# A nanobody against a DUF7344 domain, mutation by mutation

The starting design was a 121-residue nanobody that sat across two helices, and the neighbouring loops, of a DUF7344 domain-containing protein from Natrialbaceae. All structures and binding outcomes here were computed rather than measured.

Target sequence: MLPLVSEPESLSTLQSTPATETDPATDLLADQQRRTVLEYLVEHDRPVSLVELAEYVTLEQRGHPSGALAATGDALLGTRRRVQLSLRHVHLPALAAADAIDFDVDTNTISLREIGAELLIRR

Starting nanobody: QVQLVESGGGLVQAGGSLRLSCAASGYPFDRLLIGWFRQAPGKEREGVAAMNMGTGRALYADSVKGRFTISRDKGKNTVYLQMDSLKPEDTATYYCAAYVLRLSPGDRVHWGQGTQVTVSS

Co-folded model of the target and the binder:
Amino acid sequence: MLPLVSEPESLSTLQSTPATETDPATDLLADQQRRTVLEYLVEHDRPVSLVELAEYVTLEQRGHPSGALAATGDALLGTRRRVQLSLRHVHLPALAAADAIDFDVDTNTISLREIGAELLIRR
Amino acid sequence: QVQLVESGGGLVQAGGSLRLSCAASGYPFDRLLIGWFRQAPGKEREGVAAMNMGTGRALYADSVKGRFTISRDKGKNTVYLQMDSLKPEDTATYYCAAYVLRLSPGDRVHWGQGTQVTVSS
């Protein structure tokens, strides 16, 4: 593996805290879907369902479904299902592990925590 | 564009109270997410509280819940942090920061200069 690039600190024995790729906030919000989730939660002052998030993320990703009736009906539904699975199994667990959200598996709802708002501001 | 001016820091005895203020200008206040952050020497900057200025929804770090209260005065474009039951571990430089909602991603974050809070035993 390559040596570390130049950092303000020596490579000898430390936990570096630069404002770069090692910042947990930078890593988490590199993914557009995770960023979109946090922004949606900030804008909505209530717990939000997984289905609602998946729909919003799908629409935000591709914009308006202006051709959906003719060309994209089944493709849009397939995309929403893939987004929902990705949120449930990858992105929401990553956000919850960082304490950015609460994910209530019994109600399948998501709520914003202060760290989630902090990640948007700090980013 | 967004400009933030903090005030209200100082020295206080443990168990005491302080109120920090952050006056915001240069952008519509109700479109801001404003948070308070703090950084003690040798530690990472951490979030303390945040508020959506449009809705008034407040969020708190677990370490300050029940002791700190974030509030706003929309008429003065000012957000406050009321800090009660202060402990020596609350000693830090406190910053306010604003994130502009609903614009394209990018550099939408603006920071104040910071105000020192020192809690003595």

Numbering runs sequentially along each chain, with no antibody scheme. The nanobody's CDR3 lay against the target's Glu39, Val42, Glu43, Leu120 and Ile121, CDR2 reached Val42, Asp45, Leu112 and Glu114, and the framework met Arg113, Glu114, Glu118 and Ile121. Each variant was made from the best design so far, called the template, and compared with it. Mutations always refer to the nanobody.

## Phenylalanine in place of Leu59, glycine in place of Tyr99

This pair was predicted to destabilize the complex severely. In the template, Leu59 of CDR2 rested on the target's Leu112 and Glu114, while Tyr99 of CDR3 hydrogen-bonded to Glu39 and covered Leu120 and Ile121. The variant could not be placed reliably, so the mutations' separate effects were unclear.

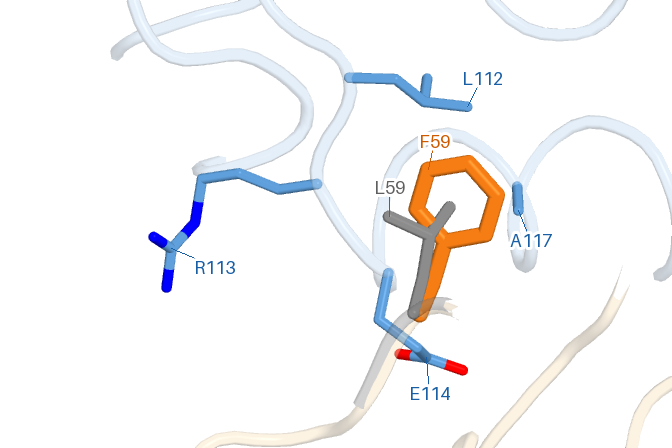
Phenylalanine (orange) in place of Leu59 (gray), laid onto the template's pose near target Leu112 and Glu114 (blue). In every panel, a dashed line is a polar contact in that particular model; the text follows the consensus of the predictions, so the two can differ.

## Phenylalanine in place of Tyr99

Predicted affinity decreased sharply with this single mutation, and no dependable binding mode emerged. Phenylalanine keeps the ring and lacks only the hydroxyl, which suggested that the hydrogen bond to the target's Glu39 helped to anchor the nanobody.

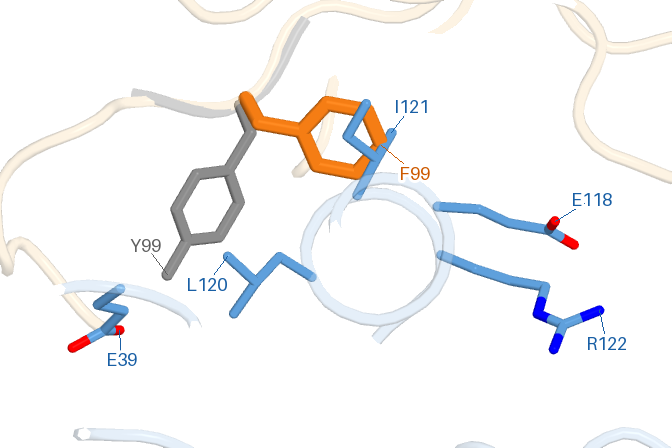
Phenylalanine in place of Tyr99, laid onto the template's pose beside target Glu39, Leu120 and Ile121.

## Alanine in place of Asn52

This variant scored far above the starting design and became the template. Asn52, in CDR2, had hydrogen-bonded to the backbone of the target's Val42, which alanine only brushed. Elsewhere, Tyr99 gained a hydrogen bond to target Arg35, and Arg102 settled against target Tyr56. The smaller side chain probably let the loops seat better, outweighing the lost bond.

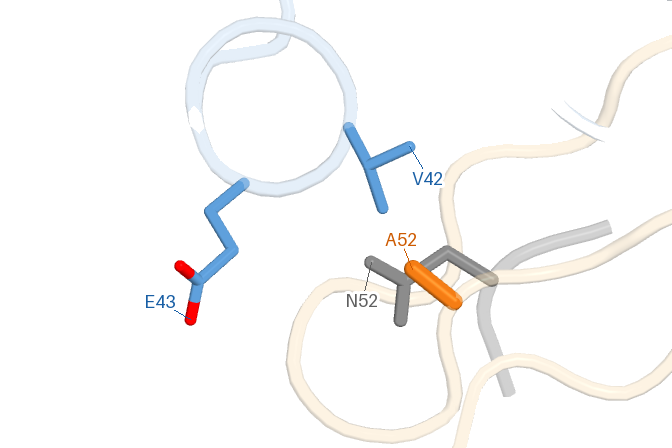
Alanine in place of Asn52, with target Val42 and Glu43.

## Arginine in place of Gly54, isoleucine in place of Val100

Together these were predicted to stabilize the complex, and both were carried forward. Neither position had touched the target consistently. Now Arg54 in CDR2 formed a salt bridge with Glu43, a natural pairing on this acidic surface, and Ile100 in CDR3 grazed Glu39. The nanobody's Arg102 traded packing against Glu43 and its contacts with Tyr56 for a backbone hydrogen bond to Glu39, while its Arg108 came to lie against Arg35. The salt bridge was a plausible contributor, but neither mutation was tested alone.

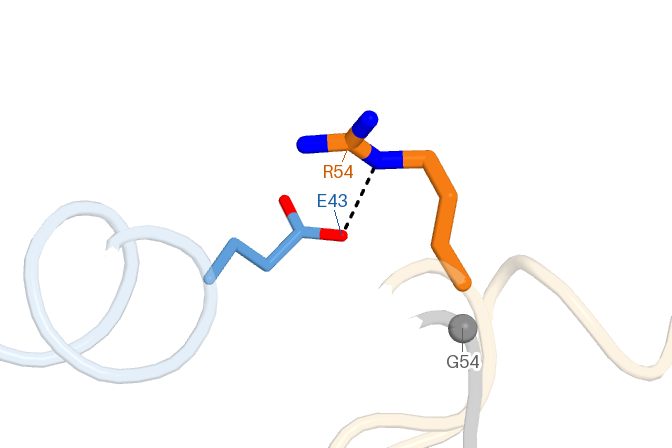
Arginine in place of Gly54, with target Glu43.

## Glycine in place of Asp30, asparagine in place of Leu59

The variant scored far below the template and had no reliable placement. Asp30, in CDR1, had made only glancing contact with the target's Glu43, whereas Leu59 had rested on Leu112 and Glu114. A polar amide may have suited that greasy contact poorly, though glycine could also have loosened CDR1.

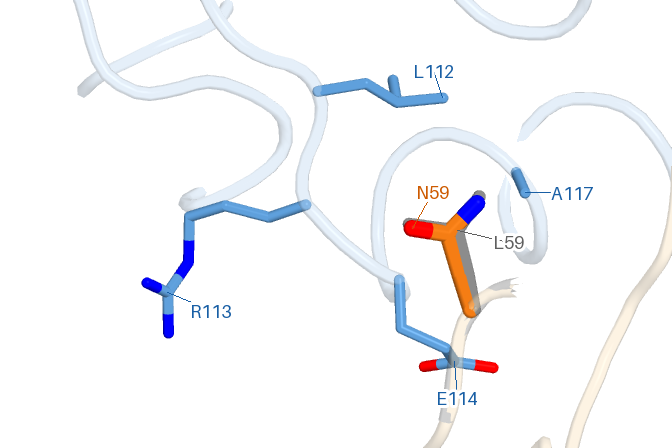
Asparagine in place of Leu59, laid onto the template's pose near target Leu112, Arg113 and Glu114.

## Glycine in place of Tyr99, valine in place of Ile100

A large decrease in predicted affinity followed. Tyr99 had hydrogen-bonded to the target's Arg35 and Glu39 and covered Leu120 and Ile121, but glycine kept just a faint contact with Ile121. Val100 made a backbone hydrogen bond to target Arg123, while Leu101 and Arg108 came away from target Glu39 and Arg35, respectively. Since earlier templates had carried Val100, the missing tyrosine was the likelier cause.

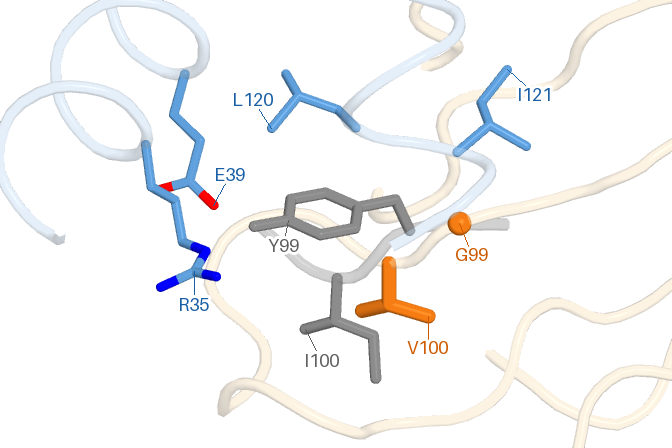
Glycine in place of Tyr99 and valine in place of Ile100, with target Arg35, Glu39, Leu120 and Ile121.

## Glycine in place of Ala52, threonine in place of Val109

Predicted affinity increased, making this the new template. Gly52 stayed in light contact with the target's Val42. In CDR3, threonine, much like valine in shape, preserved the contact with target Ile121 and added a hydrogen bond to its backbone. CDR2 also adjusted: Arg54 bonded to the backbone of target Glu43, and Thr55 and Leu59 met target Asp45 and Arg113, although Arg57 lost its salt bridge to Asp45 and its contact with Leu112. Either mutation, or both, could have supplied the gain.

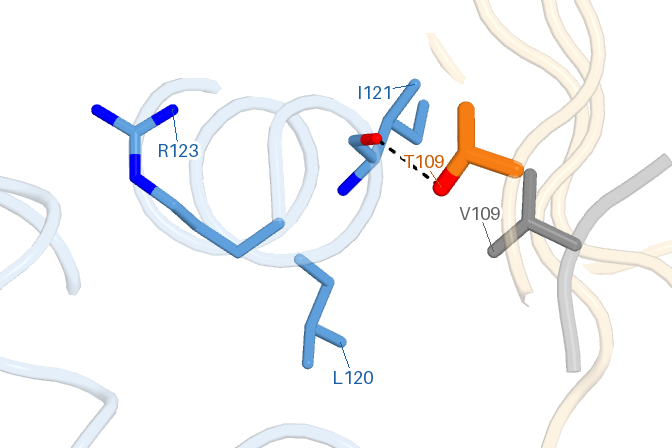
Threonine in place of Val109, with target Leu120, Ile121 and Arg123.

## Glycine in place of Arg54, valine in place of Thr109

These two reversions were predicted to destabilize the complex greatly. The bonds to the target's Glu43 and Ile121 vanished and the nanobody shifted, leaving Gly54 near target Glu55 and Val109 against target Leu77. Framework contacts with target Glu118 and Arg122 went too. The two polar side chains may jointly have held this template in register.

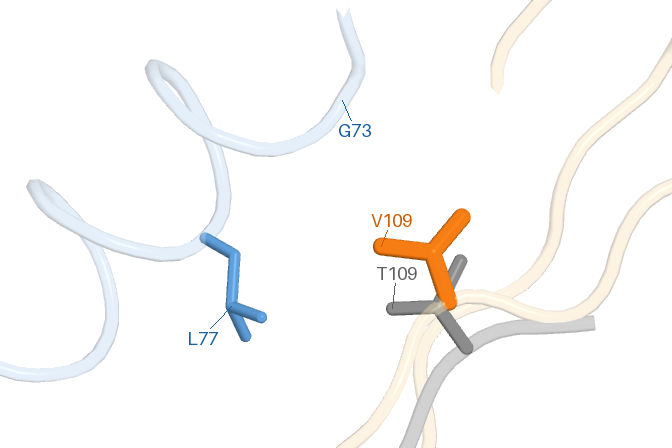
Valine in place of Thr109, with the previous nanobody laid onto the new pose near target Gly73 and Leu77.

## Histidine in place of Asp30, methionine in place of Gly52

This combination scored below the template. Position 30 made no lasting target contact before or after. Methionine pressed more fully against the target's Val42, but the nanobody's Thr55 lost contact with Glu43 and Asp45. Bulk at position 52 probably held CDR2 off the surface, consistent with the earlier gain from alanine, though an effect of histidine could not be excluded.

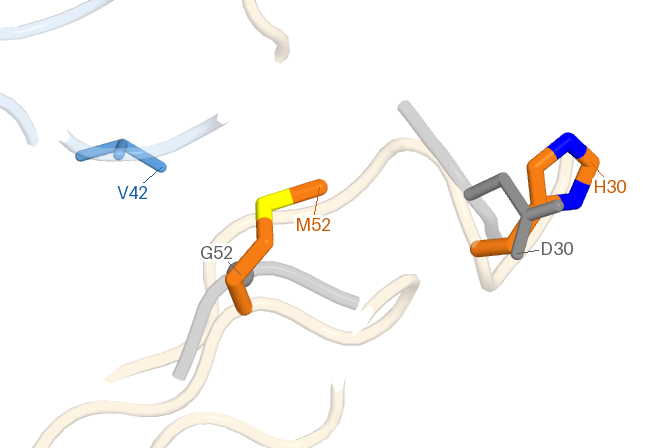
Methionine in place of Gly52 and histidine in place of Asp30, with target Val42.

## Tryptophan in place of Arg108

Predicted affinity decreased steeply, and the model could not settle on a placement. Arg108, in CDR3, had lain against the target's Arg35 despite their like charges, yet removing that apparent repulsion did not help. The rigid indole may have fitted poorly, but the contacts did not establish why.

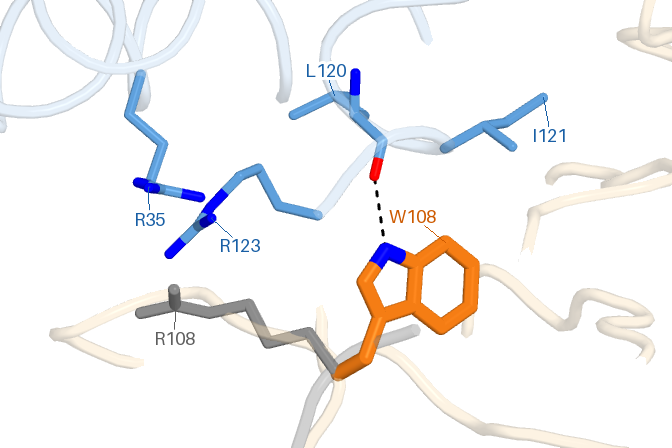
Tryptophan in place of Arg108, with target Arg35, Leu120, Ile121 and Arg123.

## Arginine in place of Leu101, threonine in place of Arg108

The resulting variant scored well below the template, a large loss. Leu101, in CDR3, had nestled against the target's Glu39, Val42 and Glu43. Arginine formed a salt bridge with Glu39 and a hydrogen bond to Tyr56 but left Val42 and Glu43, and Thr108 lost touch with the target. The nanobody's Arg57 regained its salt bridge to target Asp45, while Leu33, Thr55 and Leu59 each lost a contact. New charge pairs apparently could not repay the lost packing.

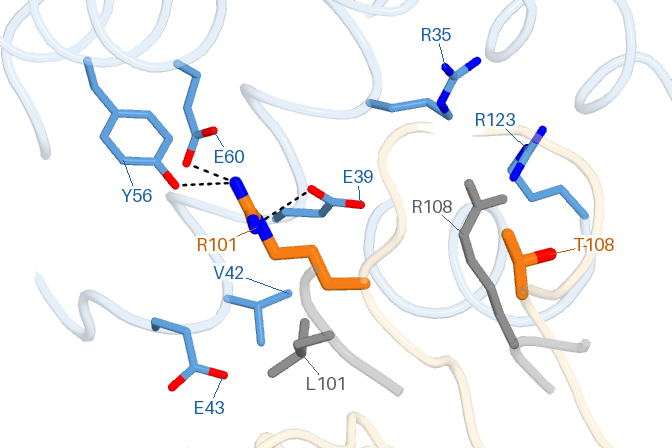
Arginine in place of Leu101 and threonine in place of Arg108, with target Arg35, Glu39, Val42, Glu43 and Tyr56.

## Leucine in place of Ala97, tyrosine in place of Leu101

These mutations were predicted to destabilize the complex substantially, leaving its arrangement uncertain. Ala97, at the base of CDR3, had just reached the target's Ile121, and Leu101 had fitted against the helix bearing Val42. Both replacements were larger, so crowding at either site was possible.

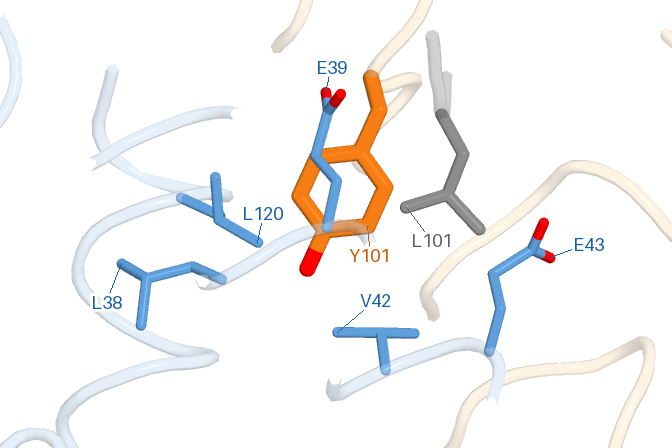
Tyrosine in place of Leu101, laid onto the template's pose near target Glu39, Val42 and Glu43.

## Serine in place of Tyr99

With serine, predicted affinity decreased by a wide margin. The short side chain gave up the bonds to the target's Arg35 and Glu39, bonding instead to Arg123 and the Leu120 backbone while still touching Ile121. The nanobody shifted, breaking the salt bridges from its Arg54 to Glu43 and from its Asp62 to Arg113. Taken with the phenylalanine result, this suggested that the site needed both ring and hydroxyl.

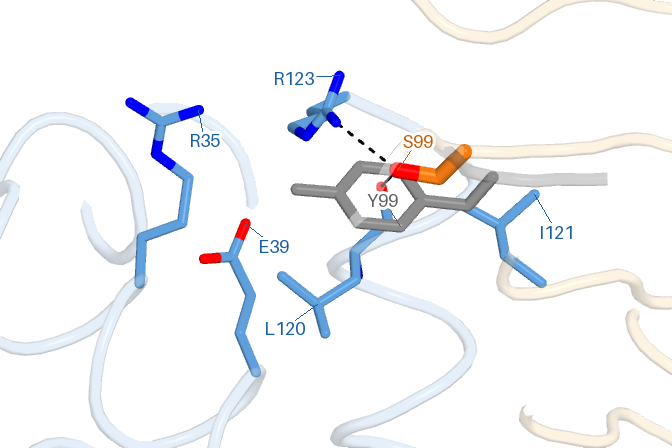
Serine in place of Tyr99, with target Arg35, Glu39, Leu120, Ile121 and Arg123.

## Leucine in place of Asp30, glutamine in place of Leu101

This pair scored far below the template. Position 30 again stayed off the target, while glutamine only skimmed the target's Glu39, Val42 and Glu43, where leucine had sat firmly. The nanobody also lost its Asp62 salt bridge to Arg113 and its Arg102 backbone bond to Glu39. Weaker nonpolar contact at position 101 was the more likely explanation.

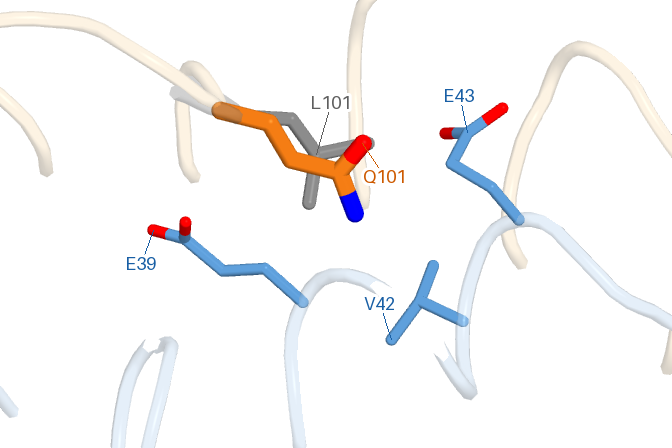
Glutamine in place of Leu101, with target Glu39, Val42 and Glu43.

## Glutamine in place of Arg57, valine in place of Arg102

Replacing both arginines was predicted to destabilize the complex severely, and no trustworthy pose was found. Arg57, in CDR2, had hydrogen-bonded to the backbone of the target's Leu41 and His44 and rested on Asp45. Arg102, in CDR3, had formed a salt bridge with target Glu60. Losing two positive charges facing an acidic surface was probably costly, though their shares could not be separated.

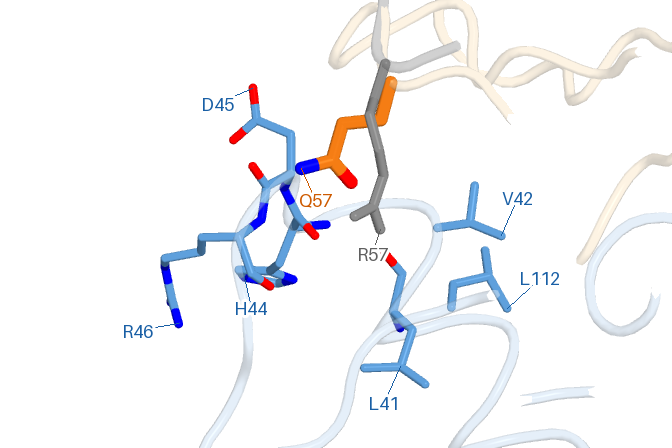
Glutamine in place of Arg57, laid onto the template's pose near target Leu41, His44 and Asp45.

## The design that emerged

The best design had glycine in place of Asn52, arginine in place of Gly54, isoleucine in place of Val100 and threonine in place of Val109. It scored far above the start, and its interface was predicted with confidence.

Final nanobody: QVQLVESGGGLVQAGGSLRLSCAASGYPFDRLLIGWFRQAPGKEREGVAAMGMRTGRALYADSVKGRFTISRDKGKNTVYLQMDSLKPEDTATYYCAAYILRLSPGDRTHWGQGTQVTVSS

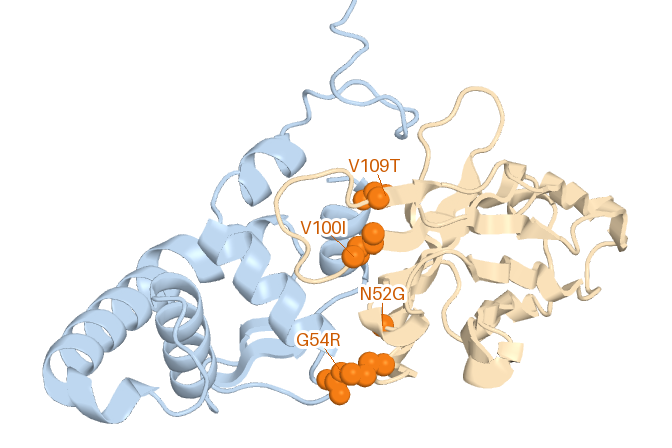
The final complex, with the target pale blue, the nanobody pale orange and side chains differing from the start as orange spheres.

## What this target wants from a binder

The predictions favored a nonpolar core over the target's Val42, Leu120 and Ile121, edged with polar bonds. Tyrosine at nanobody position 99 had the clearest support, its ring covering Leu120 and Ile121 and its hydroxyl reaching Arg35 and Glu39. The nanobody's Leu33, Phe37 and Trp111 also surrounded target Ile121, though none was varied. Position 52 did best when tiny, and position 108 as arginine.

On evidence from paired mutations, the predictions also favored leucines at nanobody positions 59 and 101, threonine at 109, and arginines at 54, 57 and 102 facing the target's Glu43, the loop around Asp45, and Glu60. They argued against removing either the ring or the hydroxyl of Tyr99, adding bulk at 52 or 108, and trading the leucines for polar or aromatic side chains, even when that offered a new salt bridge.